User: How can a small helical binder grip a surface where a few nonpolar side chains lie among glutamines and charged residues? The target is a bacterial RidA family protein.

Target: MNFINTVEAPMPEGAYAQATYSNGFVFVSGQLPLTKEGSLVEGVSTQTQQSLINIQAILADKGLSKESVMKVQIFTTDLSAFAEINDVYQTFFGEHTPARAVVEVSALPKGACVEIDAVAVYEDGL

Starting minibinder: SELRRLRREDRRVFKKLLALVKRQRAGEKLSPEEAARVEALDAEVYQLDVDILEAARRERAEAQQ

Predicted complex (target, then binder):
Amino acid sequence: MNFINTVEAPMPEGAYAQATYSNGFVFVSGQLPLTKEGSLVEGVSTQTQQSLINIQAILADKGLSKESVMKVQIFTTDLSAFAEINDVYQTFFGEHTPARAVVEVSALPKGACVEIDAVAVYEDGL
Amino acid sequence: SELRRLRREDRRVFKKLLALVKRQRAGEKLSPEEAARVEALDAEVYQLDVDILEAARRERAEAQQ
Repeated sequence: MNFINTVEAPMPEGAYAQATYSNGFVFVSGQLPLTKEGSLVEGVSTQTQQSLINIQAILADKGLSKESVMKVQIFTTDLSAFAEINDVYQTFFGEHTPARAVVEVSALPKGACVEIDAVAVYEDGL
Repeated sequence: SELRRLRREDRRVFKKLLALVKRQRAGEKLSPEEAARVEALDAEVYQLDVDILEAARRERAEAQQ
């Protein structure tokens, strides 16, 4: 099983990888809305964008773009902010429409309002 | 439009970034200058993502006037 480790996304603070990949799939760990320097950004809109940017940076390390994303899970502590989350999400992906789930949770680490994970696909050149 | 221009620029910059990453993944050692370019392209992609969201919001606000 292969791992992604890039300085362009937040470093993991535990026993997990930024992403794992094998057999044509990349599994991206849930991205808290931290800058690559480890700072939590403020506001649900900014947090949504930061988590998506982190996913993009992780995929870029394997030579993949956001168009490779097939599935997204969005965890939020406040589903009443869905329209704001969706605005950022739709702008980020543009015409690309991955499978998606959005779920409200009681809490997220570091006091975050959102956390986003993704599954992407890659073409096996070897 | 500004949004269309920014999206085109984002695709162009991201393509350059991925080309360098692909060489690294194939085992090539990038020169210090090329490594610095990877960092610059990452920063540019980040800023373009920010600018695109701002531009998209401006277009929606103008359309609702």

Model: It has to combine nonpolar packing with polar pairing. Binder helix 1 lies mainly along target residues 56 to 65, while helix 2 crosses target Ile53 and reaches Asp87. All structures and outcomes here are computed rather than measured.

User: The first trial changes binder Val21 to Asn and Leu53 to Lys. What happens?

Model: Val21 rests against target Asp61, and Leu53 against target Gln49, Val88 and Thr91. Predicted affinity falls sharply, and no reliable pose emerges. Burying a charge beside Val88 may be costly, though either mutation could be responsible.

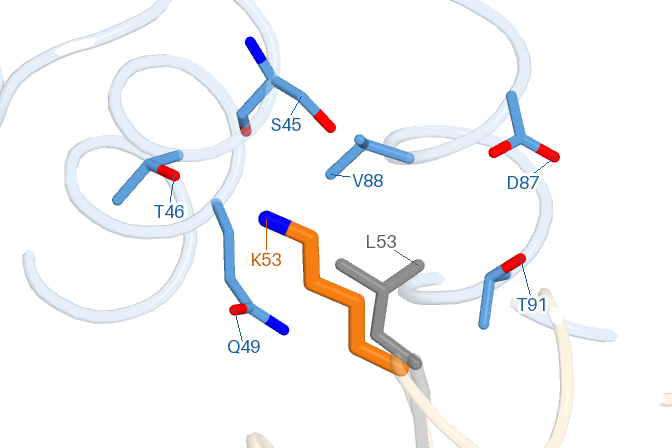
Leu53 to Lys near target Val88 and Thr91, with the old side chain gray, the new one orange and target residues blue. In every panel, a dashed line is a polar contact in that particular model; some don't hold up in repeat predictions, and the text doesn't count them.

User: What about Phe14 to Thr with Arg25 to Trp?

Model: On helix 1, Phe14 covers target Gln56, Ala60 and Ser65. Arg25 hydrogen-bonds to target Tyr21 and the Asp61 backbone, beside Lys62. The calculation strongly disfavors the pair and cannot place the binder confidently. Threonine probably covers too little, and tryptophan cannot reproduce arginine's bonding.

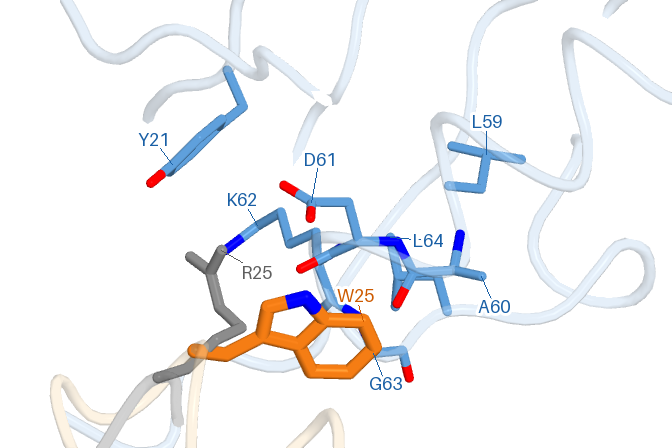
Arg25 to Trp near target Tyr21, Asp61 and Lys62.

User: And Arg25 to Ser with Asp42 to Gln?

Model: Both sit near like charges, Arg25 by target Lys62 and Asp42, on helix 2, by target Glu8. The mutations are predicted to destabilize the complex greatly, leaving its arrangement uncertain. Losing arginine's reach may outweigh any relief from repulsion.

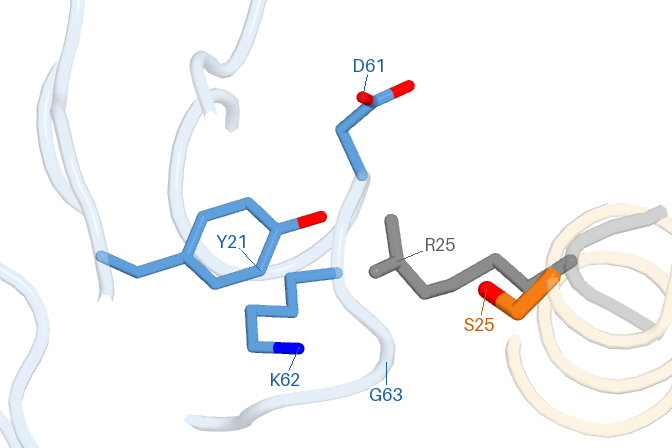
Arg25 to Ser near target Tyr21 and Lys62.

User: What of Asp42 to His with Val45 to Tyr?

Model: Asp42 lies against target Glu8, and Val45 grazes target Gln56. Predicted affinity rises, making this the best design so far. His42 keeps the Glu8 contact, Tyr45 leans on Gln56, and binder Phe14 shifts toward target Gly63 and Leu64. Histidine, mostly neutral, plausibly eases repulsion, but this trial cannot separate the mutations.

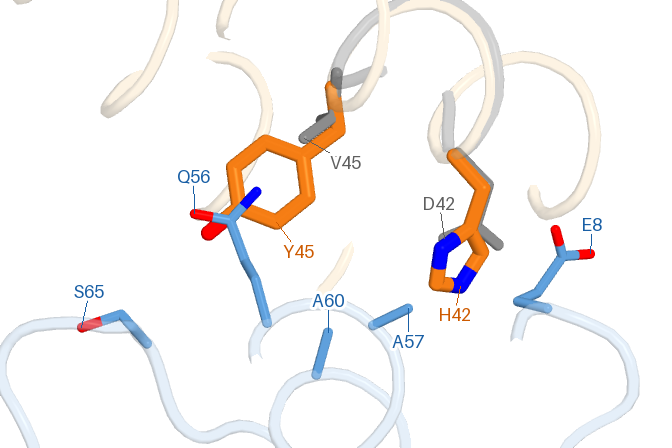
Asp42 to His and Val45 to Tyr with target Glu8 and Gln56.

User: From that design, how do Arg7 to Met and Arg25 to Leu fare?

Model: Arg7, on helix 1, hydrogen-bonds to the target's Thr91 backbone, and Arg25 now lies against target Lys62 and Leu126. The pair is heavily disfavored, with no dependable pose. Neither new side chain can donate a hydrogen bond, which may matter.

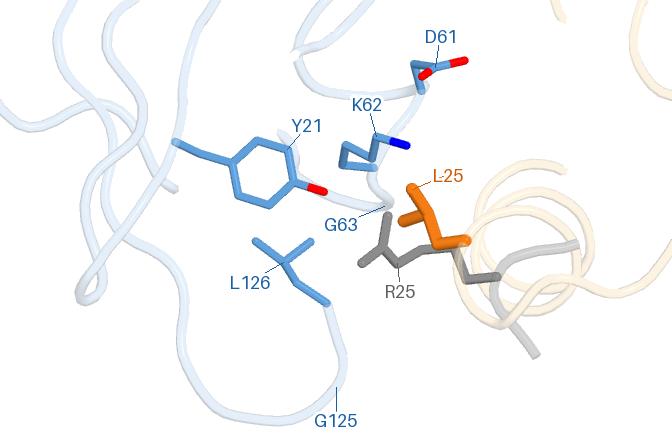
Arg25 to Leu near target Lys62 and Leu126.

User: And Arg7 to Pro with Arg25 to Ile?

Model: The same contacts with target Thr91, Lys62 and Leu126 are at stake. Predicted affinity drops steeply, and the binder's placement is unresolved. Besides the loss of both arginines, proline may distort helix 1.

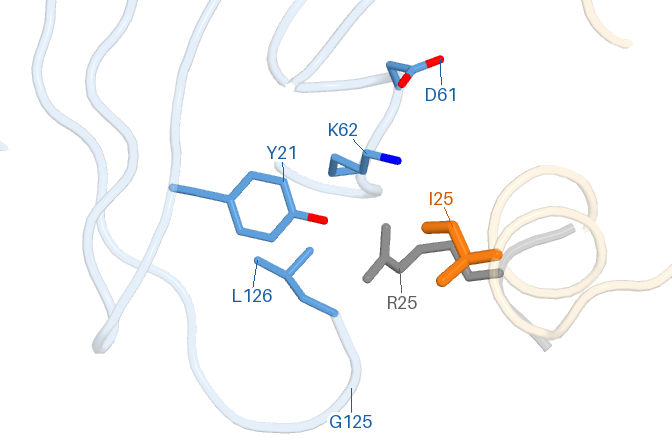
Arg25 to Ile beside target Lys62 and Leu126.

User: What follows from Val21 to Asp and Tyr46 to Asn?

Model: Val21 now touches target Lys62. Tyr46, on helix 2, hydrogen-bonds to target Gln50 and covers Ile53. The calculation strongly disfavors this variant. The binder docks differently, with Asp21 bonding to target Thr91 and Asn46 lacking a lasting partner, perhaps because the ring helped anchor the earlier pose.

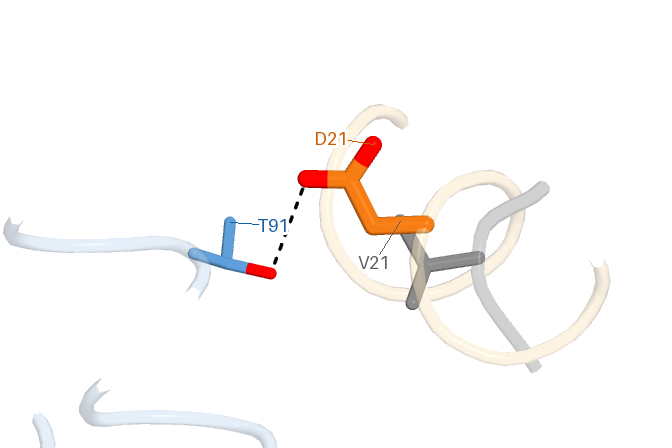
Val21 to Asp with target Thr91.

User: How about Asp49 to Glu and Ala56 to Tyr?

Model: On helix 2, Asp49 meets target Gln49, Ile53 and Phe92, hydrogen-bonds to Gln56 and forms a salt bridge with Lys66. Ala56 touches target Thr91. Predicted affinity falls. Glu49 keeps the salt bridge but loses the Gln56 bond, possibly through its extra length. Tyr56 still meets Thr91, and its bulk could contribute.

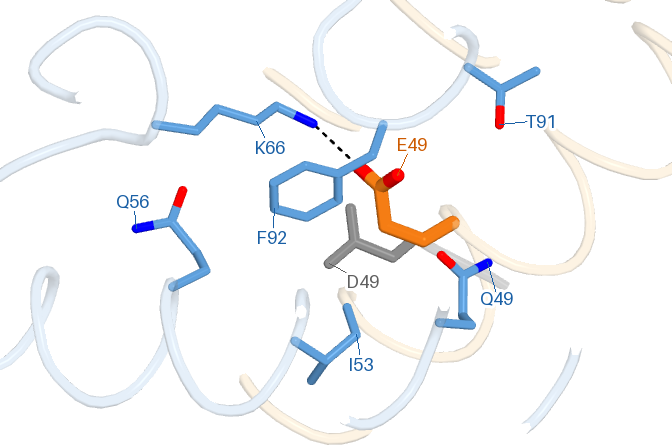
Asp49 to Glu among target Ile53, Gln56 and Lys66.

User: What do Phe14 to Asn and Val50 to Leu do?

Model: Phe14 lies over the target's Gly63, Leu64 and Ser65 loop, while Val50 only brushes target Gln49. They are predicted to destabilize the complex severely, and no convincing pose appears. A small amide is probably a poor substitute for the ring's broad face.

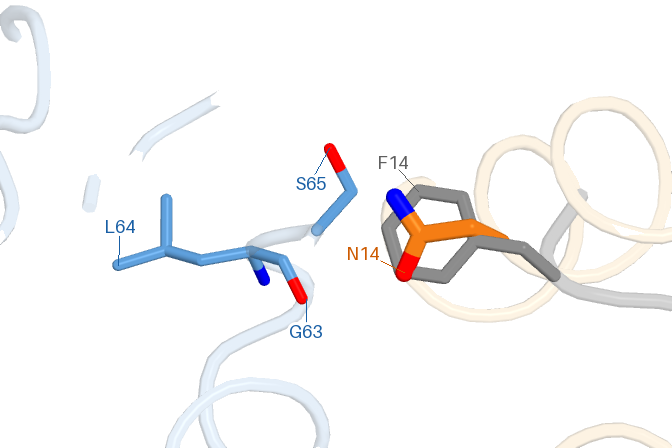
Phe14 to Asn by target Gly63, Leu64 and Ser65.

User: And Arg25 to Ala with Asp49 to Ser?

Model: Arg25 contacts target Lys62 and Leu126, and Asp49 pairs with target Lys66. Predicted affinity falls a long way. Ala25 keeps only Leu126, while Ser49 bonds to target Gln56 without the salt bridge. Binder Arg57 also loses its bond to target Ser45, suggesting that helix 2 sits less well.

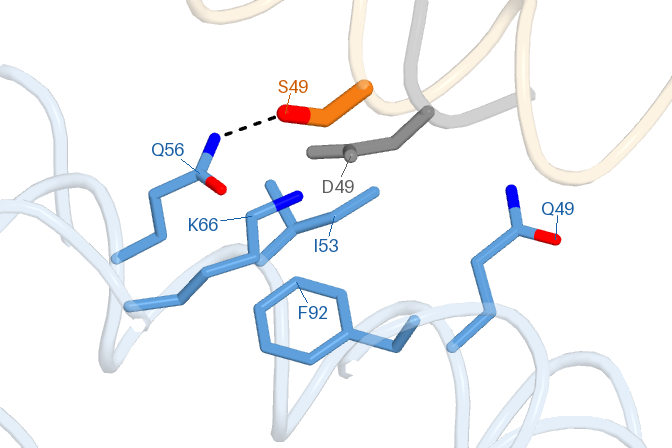
Asp49 to Ser among target Ile53, Gln56 and Lys66.

User: What about Tyr45 to Ser and Tyr46 to Asn?

Model: Tyr45 covers target Gln56, and Tyr46 target Gln50 and Ile53. This trial is strongly disfavored and yields no trustworthy pose. Removing both rings likely strips too much packing surface from helix 2.

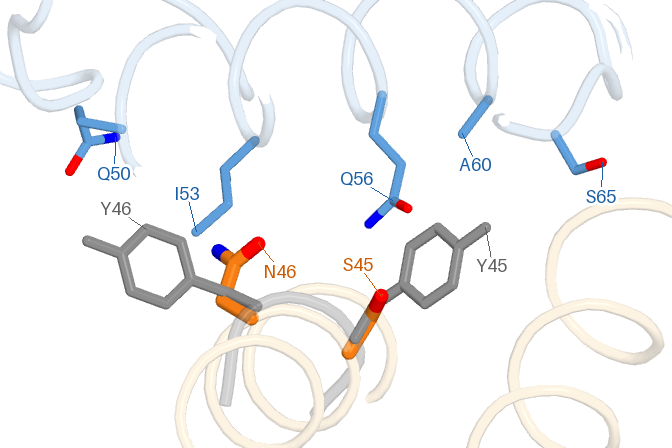
Tyr45 to Ser and Tyr46 to Asn near target Gln50, Ile53 and Gln56.

User: And Phe14 to Ala with Leu53 to Asn?

Model: Phe14 sits on the target's Gly63 loop, and Leu53 against target Gln49, Val88 and Thr91. Predicted affinity plunges, with no clear docking arrangement, presumably because each helix loses a nonpolar anchor.

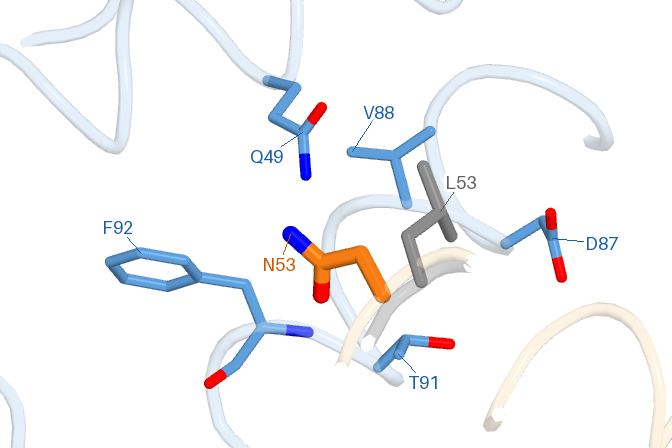
Leu53 to Asn near target Gln49, Val88 and Thr91.

User: How do Glu39 to Ala and Tyr45 to Val fare?

Model: Glu39, on helix 2, skims target Glu8, and Tyr45 rests on target Gln56. The calculation favors the pair, which joins His42 in the best design so far. Both new residues make only glancing contact, while binder Phe14 and Leu18 regain target Ala60. Less negative charge near Glu8 may help, as may alanine's preference for helices. Tyr45 appears dispensable.

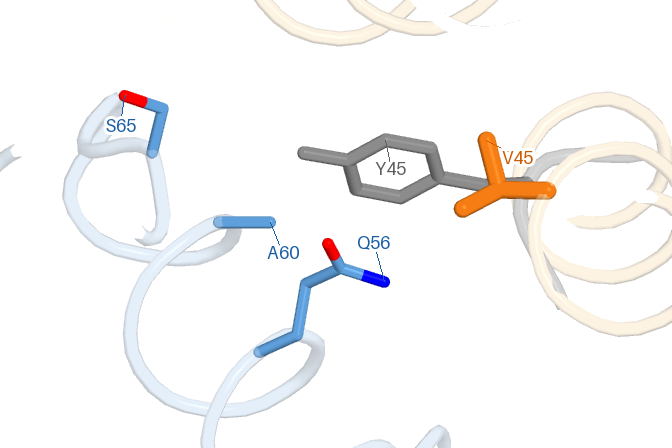
Tyr45 to Val near target Gln56 and Ala60.

User: On that background, what of Arg7 to Gln and Val21 to Lys?

Model: Arg7 bonds to the target's Thr91 backbone, and Val21 again touches target Asp61. Predicted affinity falls sharply. Lys21 gains a salt bridge to Asp61, but Gln7 holds no steady contact, so the gain may not repay the lost hydrogen bond.

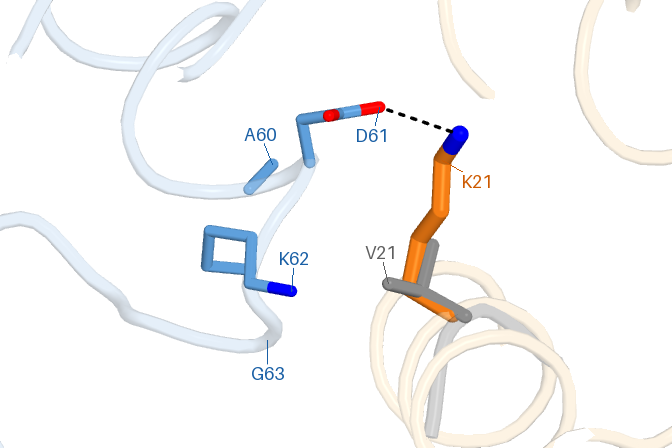
Val21 to Lys beside target Ala60 and Asp61.

User: And Asp49 to Thr with Ile52 to Val?

Model: Asp49 bonds to target Gln49 and Gln56 and touches Ile53, while Ile52 grazes target Thr91. Predicted affinity is essentially unchanged, so neither mutation is kept. Thr49 retains the backbone hydrogen bond with Gln49, and added packing against target Gln49 and Phe92 perhaps offsets the lost Gln56 bond.

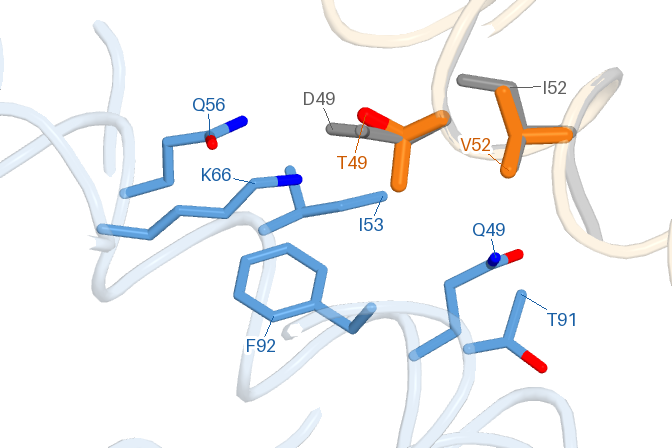
Asp49 to Thr and Ile52 to Val near target Gln49, Thr91 and Phe92.

User: What happens with Arg7 to Phe and Arg57 to Met?

Model: Arg7 bonds to target Thr91. Arg57, on helix 2, hydrogen-bonds to target Ser45 and pairs with Asp87. The mutations are predicted to destabilize the complex greatly. Phe7 rests on Thr91 and Met57 has no stable partner, suggesting that nonpolar bulk cannot replace these polar links.

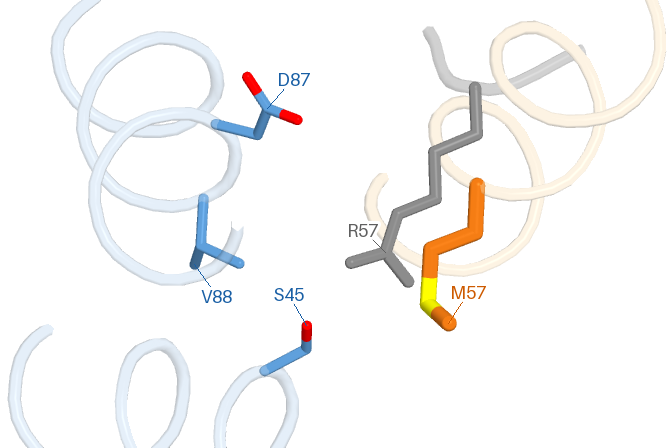
Arg57 to Met near target Ser45 and Asp87.

User: How about Val45 to Ala and Leu53 to Ala?

Model: Val45 brushes target Gln56, and Leu53 nestles against target Val88 and Thr91. The pair is strongly disfavored. The binder relocates, putting Ala53 by target Ala60 and Gly63. A methyl group is probably too small for leucine's old site, though Ala45 may contribute.

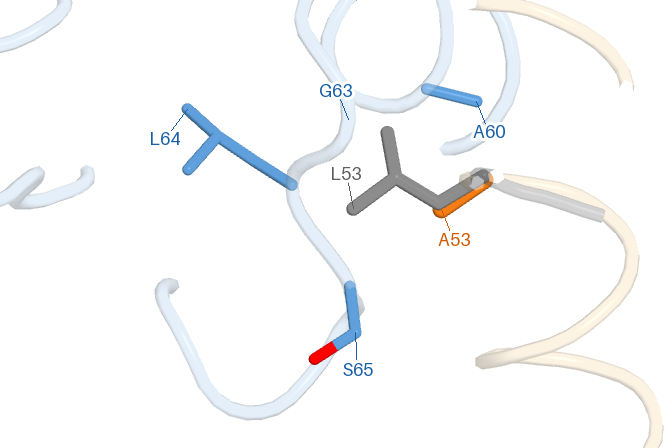
Leu53 to Ala with target Ala60 and Gly63.

User: And Tyr46 to Phe with Arg57 to Tyr?

Model: Tyr46 engages target Gln50 and Ile53, and Arg57 target Ser45 and Asp87. Predicted affinity drops steeply. Phe46 keeps only Ile53, and Tyr57 only the Ser45 bond. The missing hydroxyl at 46, the missing charge at 57, or both likely explain it.

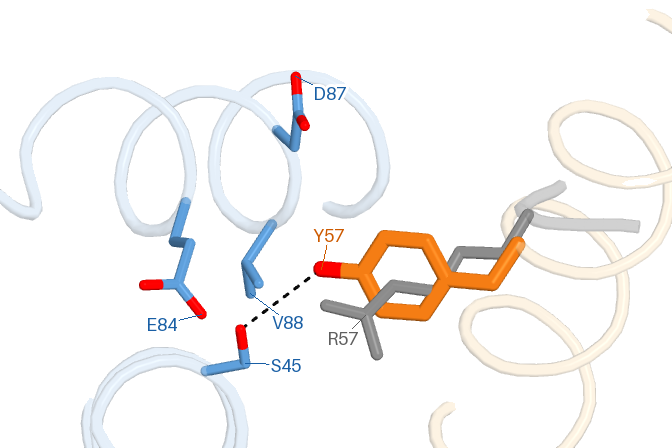
Arg57 to Tyr near target Ser45 and Asp87.

User: Which design is best overall?

Model: The one carrying Glu39 to Ala and Asp42 to His, with Val45 restored. Its predicted affinity is far above the starting design's, and its interface is confidently modelled.

Final sequence: SELRRLRREDRRVFKKLLALVKRQRAGEKLSPEEAARVAALHAEVYQLDVDILEAARRERAEAQQ

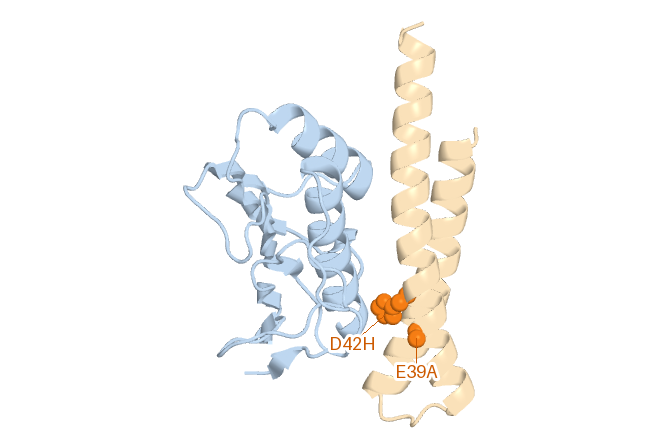
The final complex, with the target pale blue, the binder pale orange and side chains that differ from the start as orange spheres.

User: What does this target want from a binder?

Model: The predictions favor nonpolar packing from binder Phe14, Leu18 and Val21 around target residues 60 to 65, and from Leu53 against target Val88 and Thr91. Tyr46 supplies a ring for target Ile53 and a hydroxyl for Gln50. Long, positive hydrogen-bond donors suit the edges: Arg7 for target Thr91, Arg25 for target Tyr21, and Arg57 and Arg60 for target Asp87. Binder position 49 accommodates Asp or Thr.

Because mutations come in pairs, individual roles remain inferences. Still, the predictions favor neutral residues at 39 and 42 near target Glu8, and disfavor shrinking the nonpolar anchors, making them polar, or replacing the arginines at 7, 25 and 57.